# Substitutions in a minibinder against a Clostridium DUF1659 protein

The target is a DUF1659 domain-containing protein from Clostridium.

Target sequence: MVVTETPLSLSLIIKLKNGVTESGAQKYKKKTINNVKVTASKESIYALAEALSTLLAPEIGGYSKVLTSDISGS

Starting binder sequence: SRFRRIAIRALYVVARFLGIKNIDTSDLTVESKAQALNFNRLLRKALSHEPDSAEELRIVRAYSAEIEGLPDNAN

All structures and binding effects described here are predicted by computation, and none has been measured.

## L11Q

Binder L11, in helix 1, rests against target A51 and L52. The predicted effect of L11Q on binding, judged against the starting design, is a reduction. The mutant cannot be placed reliably on the target, and L11 stays. A polar amide probably suits this nonpolar patch less well than leucine does.

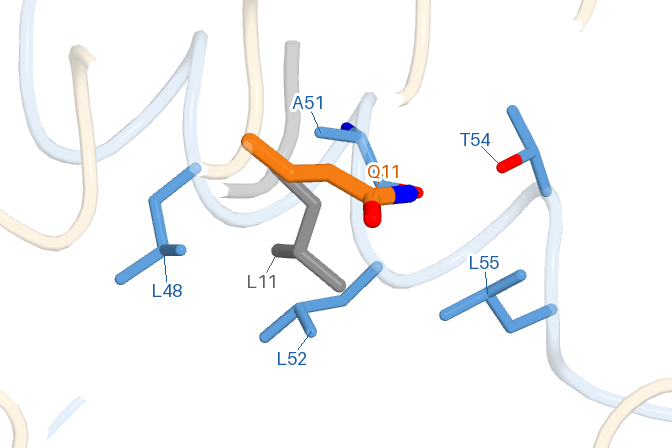
L11Q near target L48, A51, L52, T54 and L55, with the old side chain in gray, the new one in orange and target residues in blue. The close-ups each come from a single predicted structure, whose polar contacts are dashed; the text counts only contacts that most of the models share.

## S32D

Binder S32 lies in a loop and touches target L55. The binder with S32D is predicted to underperform the best design so far. Its binding geometry is uncertain, and the substitution is dropped. One possible cause is the cost of drawing a charged carboxylate out of water next to a leucine.

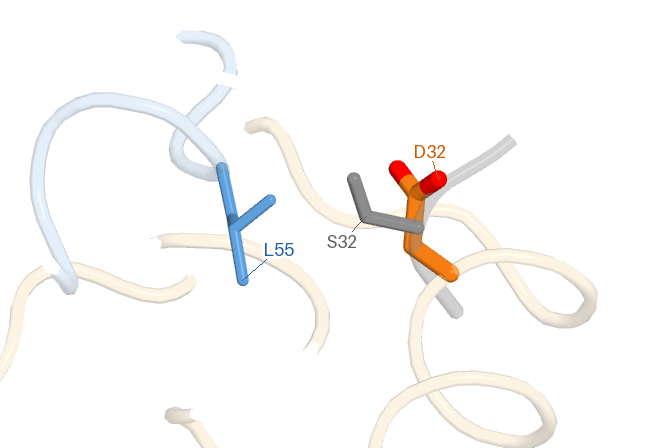
S32D beside target L55, with the mutant superimposed on the earlier design's pose.

## L11N

L11N puts a short amide in place of the binder leucine that meets target A51 and L52. In silico, it should lower affinity for the target. No dependable bound arrangement emerges, and leucine is retained. The similar results for asparagine and glutamine suggest that both lose a useful hydrophobic fit.

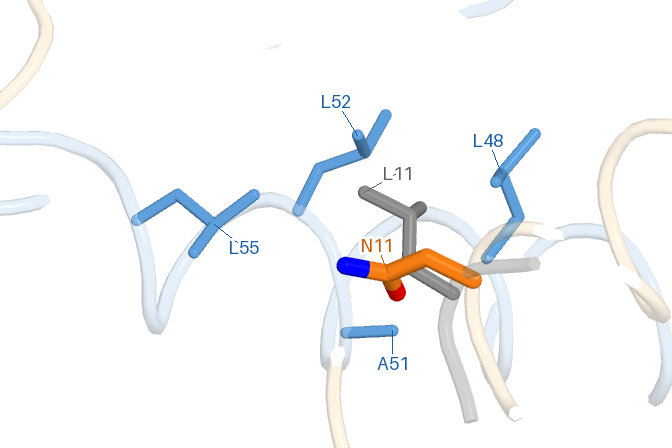
L11N with target L48, A51, L52 and L55.

## F3V

Binder F3, early in helix 1, only grazes target T54. Under F3V, predicted binding is essentially unaffected. Valine makes no consistent target contact, so the ring appears to contribute little. The substitution is not carried forward.

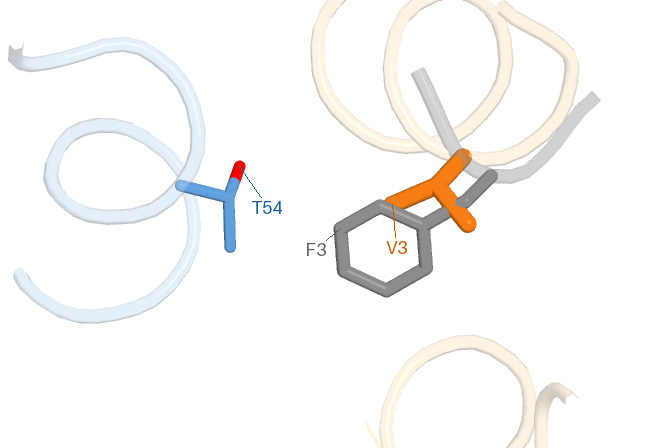
F3V near target T54.

## D27E

Binder loop residue D27 contacts target L16 and P58, forms a salt bridge with target K29 and shares a backbone hydrogen bond with target A57. The computed effect of D27E, judged against the best design so far, is neutral. Glutamate preserves these interactions and also lies against K29, probably because the charge is conserved and there is room for the extra length. The design keeps D27.

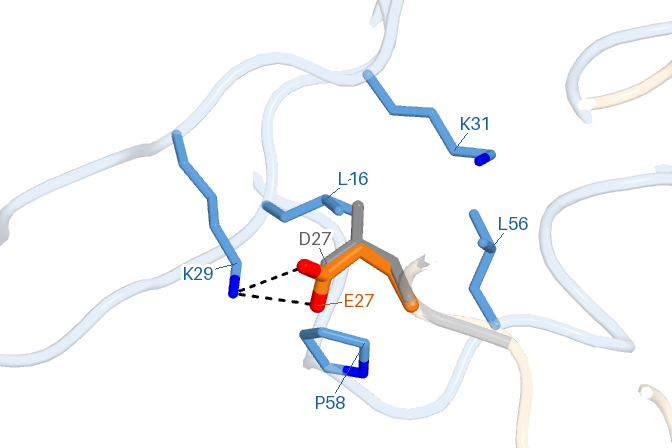
D27E among target L16, K29, K31, L56 and P58.

## I8V

Binder I8, in helix 1, leans on target L55. The binder with I8V is expected to roughly match the best design so far. Valine still reaches L55, and binder I23 gains a contact with target I33. The extra carbon of isoleucine seems dispensable, but removing it offers no clear advantage and I8 remains.

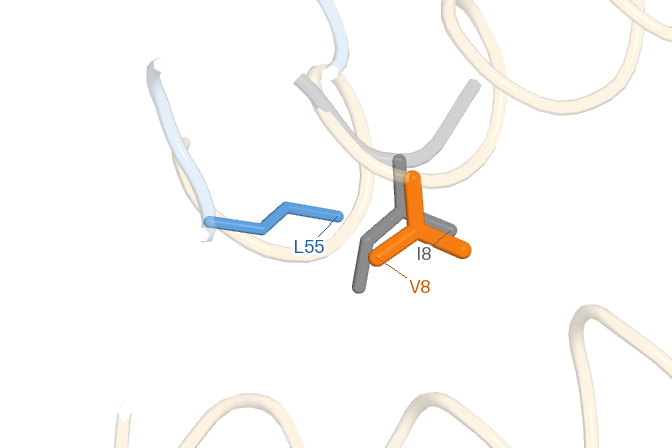
I8V beside target L55.

## R61K

Binder R61, in helix 3, has no persistent contact with the target. In silico, R61K should not appreciably alter affinity. Lysine does not engage the target either, and an exchange of like charges outside the interface plausibly changes little. It is not adopted.

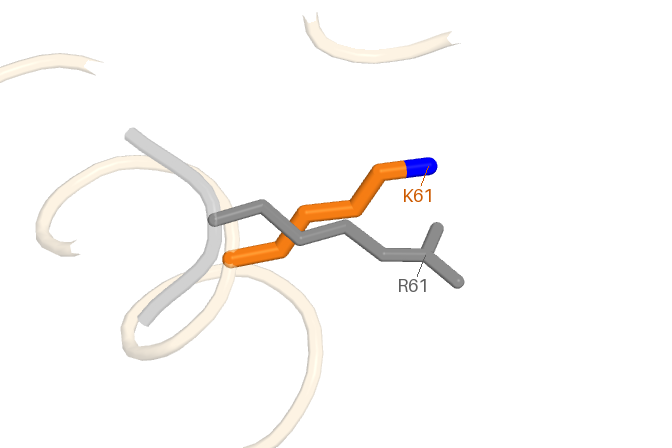
R61K with the earlier binder superimposed on the new pose and no target residue near enough to show.

## L18I

Binder L18, in helix 1, nestles among target V36, A40, S44 and L48, and its backbone hydrogen-bonds to that of target K37. Under L18I, modelled binding is worse. The mutant has no well-defined placement and is set aside. Since the two side chains are equal in size and both hydrophobic, the cause may be isoleucine's branch next to the backbone, which could fit the site or the helix less well.

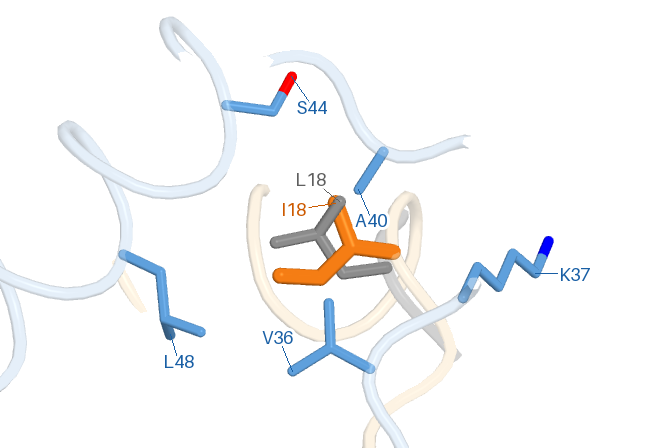
L18I with target V36, K37, A40, S44 and L48.

## L28F

Binder L28, in the loop, touches target L55. The predicted effect of L28F on binding, judged against the best design so far, is a large improvement. Phenylalanine keeps the L55 contact and extends to target L52 and L56. Nearby, target K31 gains a contact with binder D27 and loses a backbone hydrogen bond with binder S26.

The broad aromatic ring probably covers hydrophobic surface on this leucine cluster that the smaller side chain leaves exposed. L28F is carried forward, and this mutant becomes the best design so far.

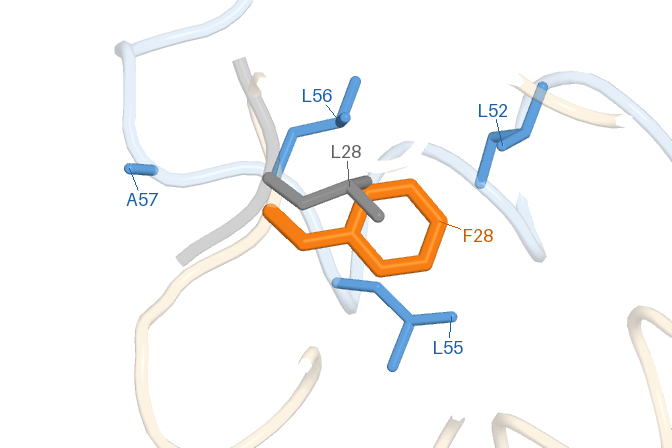
L28F with target L52, L55, L56 and A57.

## L11F

In the design carrying L28F, binder L11 contacts target A51, L52 and L55. The binder with L11F is predicted to underperform that design by a wide margin. The ring keeps those partners and adds target L48, so the contacts alone do not explain the loss. Together with the amide mutants, the result suggests that position 11 needs leucine's size and shape as well as its hydrophobicity. L11 is kept.

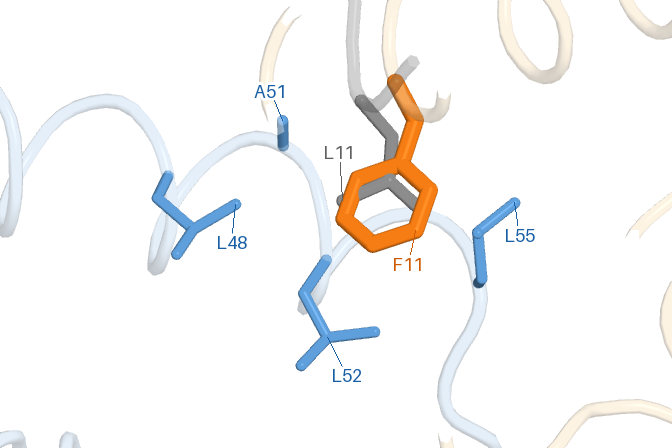
L11F with target L48, A51, L52 and L55.

## L18F

Binder L18 now sits against target V36, S44 and L48 and retains its backbone bond to target K37. In silico, L18F should sharply lower affinity. The bound structure is unreliable, and the substitution is discarded. As with isoleucine, hydrophobicity appears insufficient at a site that may select for leucine's shape.

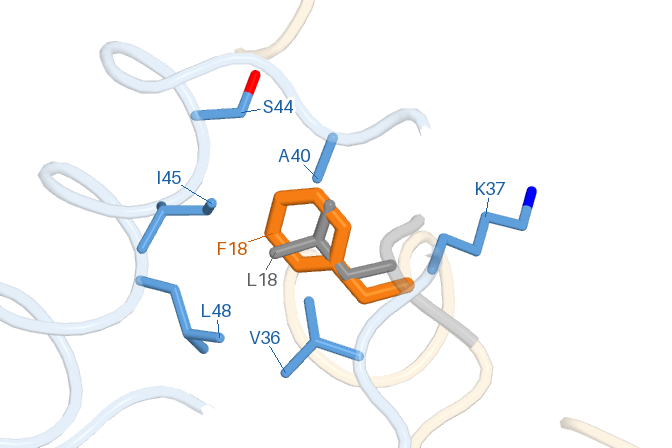
L18F with target V36, K37, A40, S44, I45 and L48.

## I20K

Binder loop residue I20 lies on a hydrophobic patch formed by target I33, V36 and L48. Under I20K, predicted binding is much worse. Lysine leaves the patch and merely brushes target N34 and N35, and the binder changes position. Binder A10 and V13 now meet target A51, and binder V14 meets target L52, while binder I8 loses target L55 and binder L11 loses target A51 and L52.

The charged amine is probably too costly to bury, and the rearranged helix 1 contacts do not seem to compensate. I20 stays.

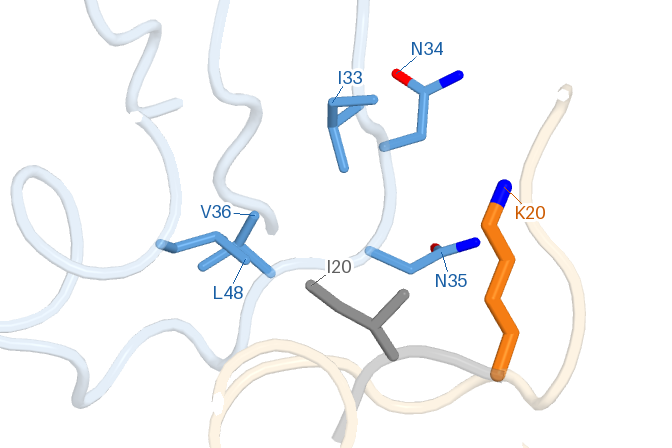
I20K with target I33, N34, N35, V36 and L48.

## N40M

Binder N40, in helix 2, makes no sustained contact with the target. The computed effect of N40M, judged against the best design so far, is a large improvement. Methionine also lacks a stable target contact, but the binder settles differently. Binder I23 gains target I33, binder D27 gains target L56, and binder F28 gains target K31. In helix 1, binder I8, L11 and V14 lose target L55, A51 and L48, respectively.

Direct contacts at position 40 do not account for the gain. Methionine favors helices more than asparagine does and may stabilize or reposition helix 2, which lies along the target in this mutant. N40M joins L28F in the best design so far.

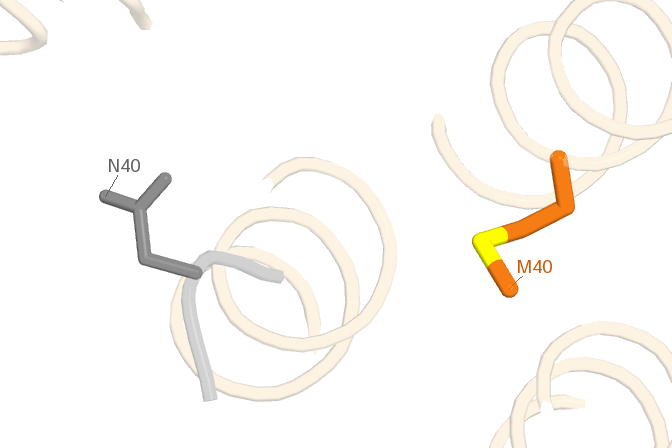
N40M with the earlier binder superimposed on the new pose and no target residue within drawing range.

## F39K

With N40M in place, binder F39 in helix 2 covers target A51 and L55. The binder with F39K is predicted to fall far short of the best design so far. Lysine hydrogen-bonds to target T54 and the backbone of target A51, and lies against target T54 and L55. Binder I23 trades target I33 for L52, binder L43 gains target A51, and binder F28 loses target K31 and L56.

The new hydrogen bonds probably cannot repay the loss of aromatic cover on a nonpolar surface and the disturbance around F28. F39 is retained.

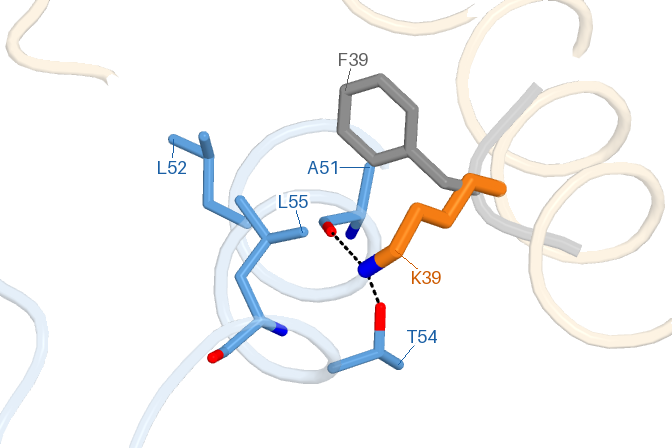
F39K with target A51, L52, T54 and L55.

## V30F

Binder loop residue V30 has only a glancing contact with target L55. In silico, V30F should leave affinity about the same. The ring sits more fully against L55, and binder T29 gains a hydrogen bond to that residue's backbone. These additions may matter little because binder F28 and F39 already cover this leucine. The substitution is not kept.

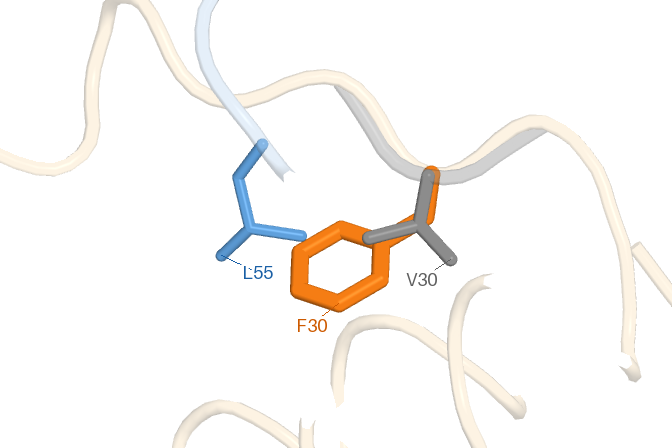
V30F beside target L55.

## G19V

Binder G19, in the loop after helix 1, skims target N35. Under G19V, modelled binding is largely unaffected. Valine rests against target K37, suggesting that this polar edge has room for a side chain but offers little hydrophobic reward. G19 remains.

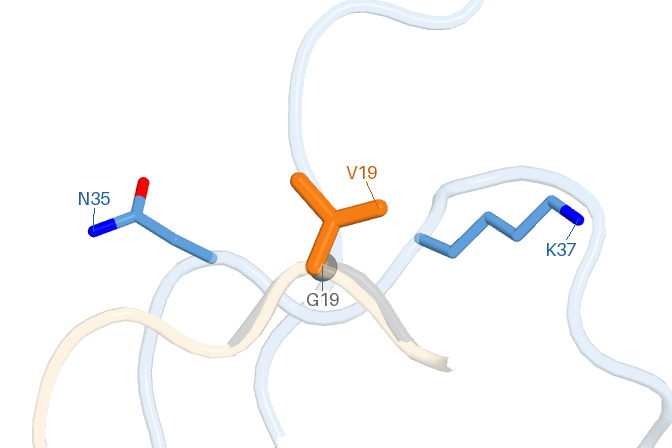
G19V with target N35 and K37.

## The design with L28F and N40M

The best design overall carries L28F and N40M. It is predicted to bind far better than the starting design, and its interface is modelled with confidence.

Final binder sequence: SRFRRIAIRALYVVARFLGIKNIDTSDFTVESKAQALNFMRLLRKALSHEPDSAEELRIVRAYSAEIEGLPDNAN

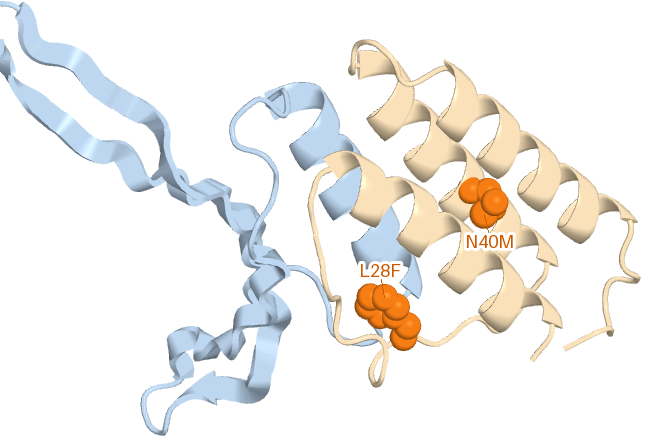
The whole final complex, with the target in pale blue, the binder in pale orange and the side chains changed by L28F and N40M as orange spheres.

## What the target favors in a binder

The predictions favor hydrophobic cover over target A51, L52, L55 and L56, supplied chiefly by aromatic rings at binder positions 28 and 39 and leucine at 11. Binder I20 and I23 serve a second nonpolar patch around target I33. Leucine is preferred at binder position 18, and methionine over asparagine at 40, where the benefit appears indirect. The preferences at 11, 18 and 20 come from mutants made before N40M shifted the binder.

Polar contacts border this core. Backbone hydrogen bonds link binder L18, D24 and T29 to target K37, K31 and L55, respectively, and salt bridges pair binder D27, K45 and E50 with target K31, E50 and K37. Binder L42, A46 and H49 extend the interface along the target helix, although their individual contributions are untested.

The predictions disfavor lysine at binder positions 20 and 39, aspartate at 32, amides or phenylalanine at 11, and isoleucine or phenylalanine at 18. The substitutions tried at 3, 8, 19, 27, 30 and 61 make little difference. Overall, the models favor nonpolar side chains matched in shape to each hydrophobic site, with charges kept at the rim beside oppositely charged partners.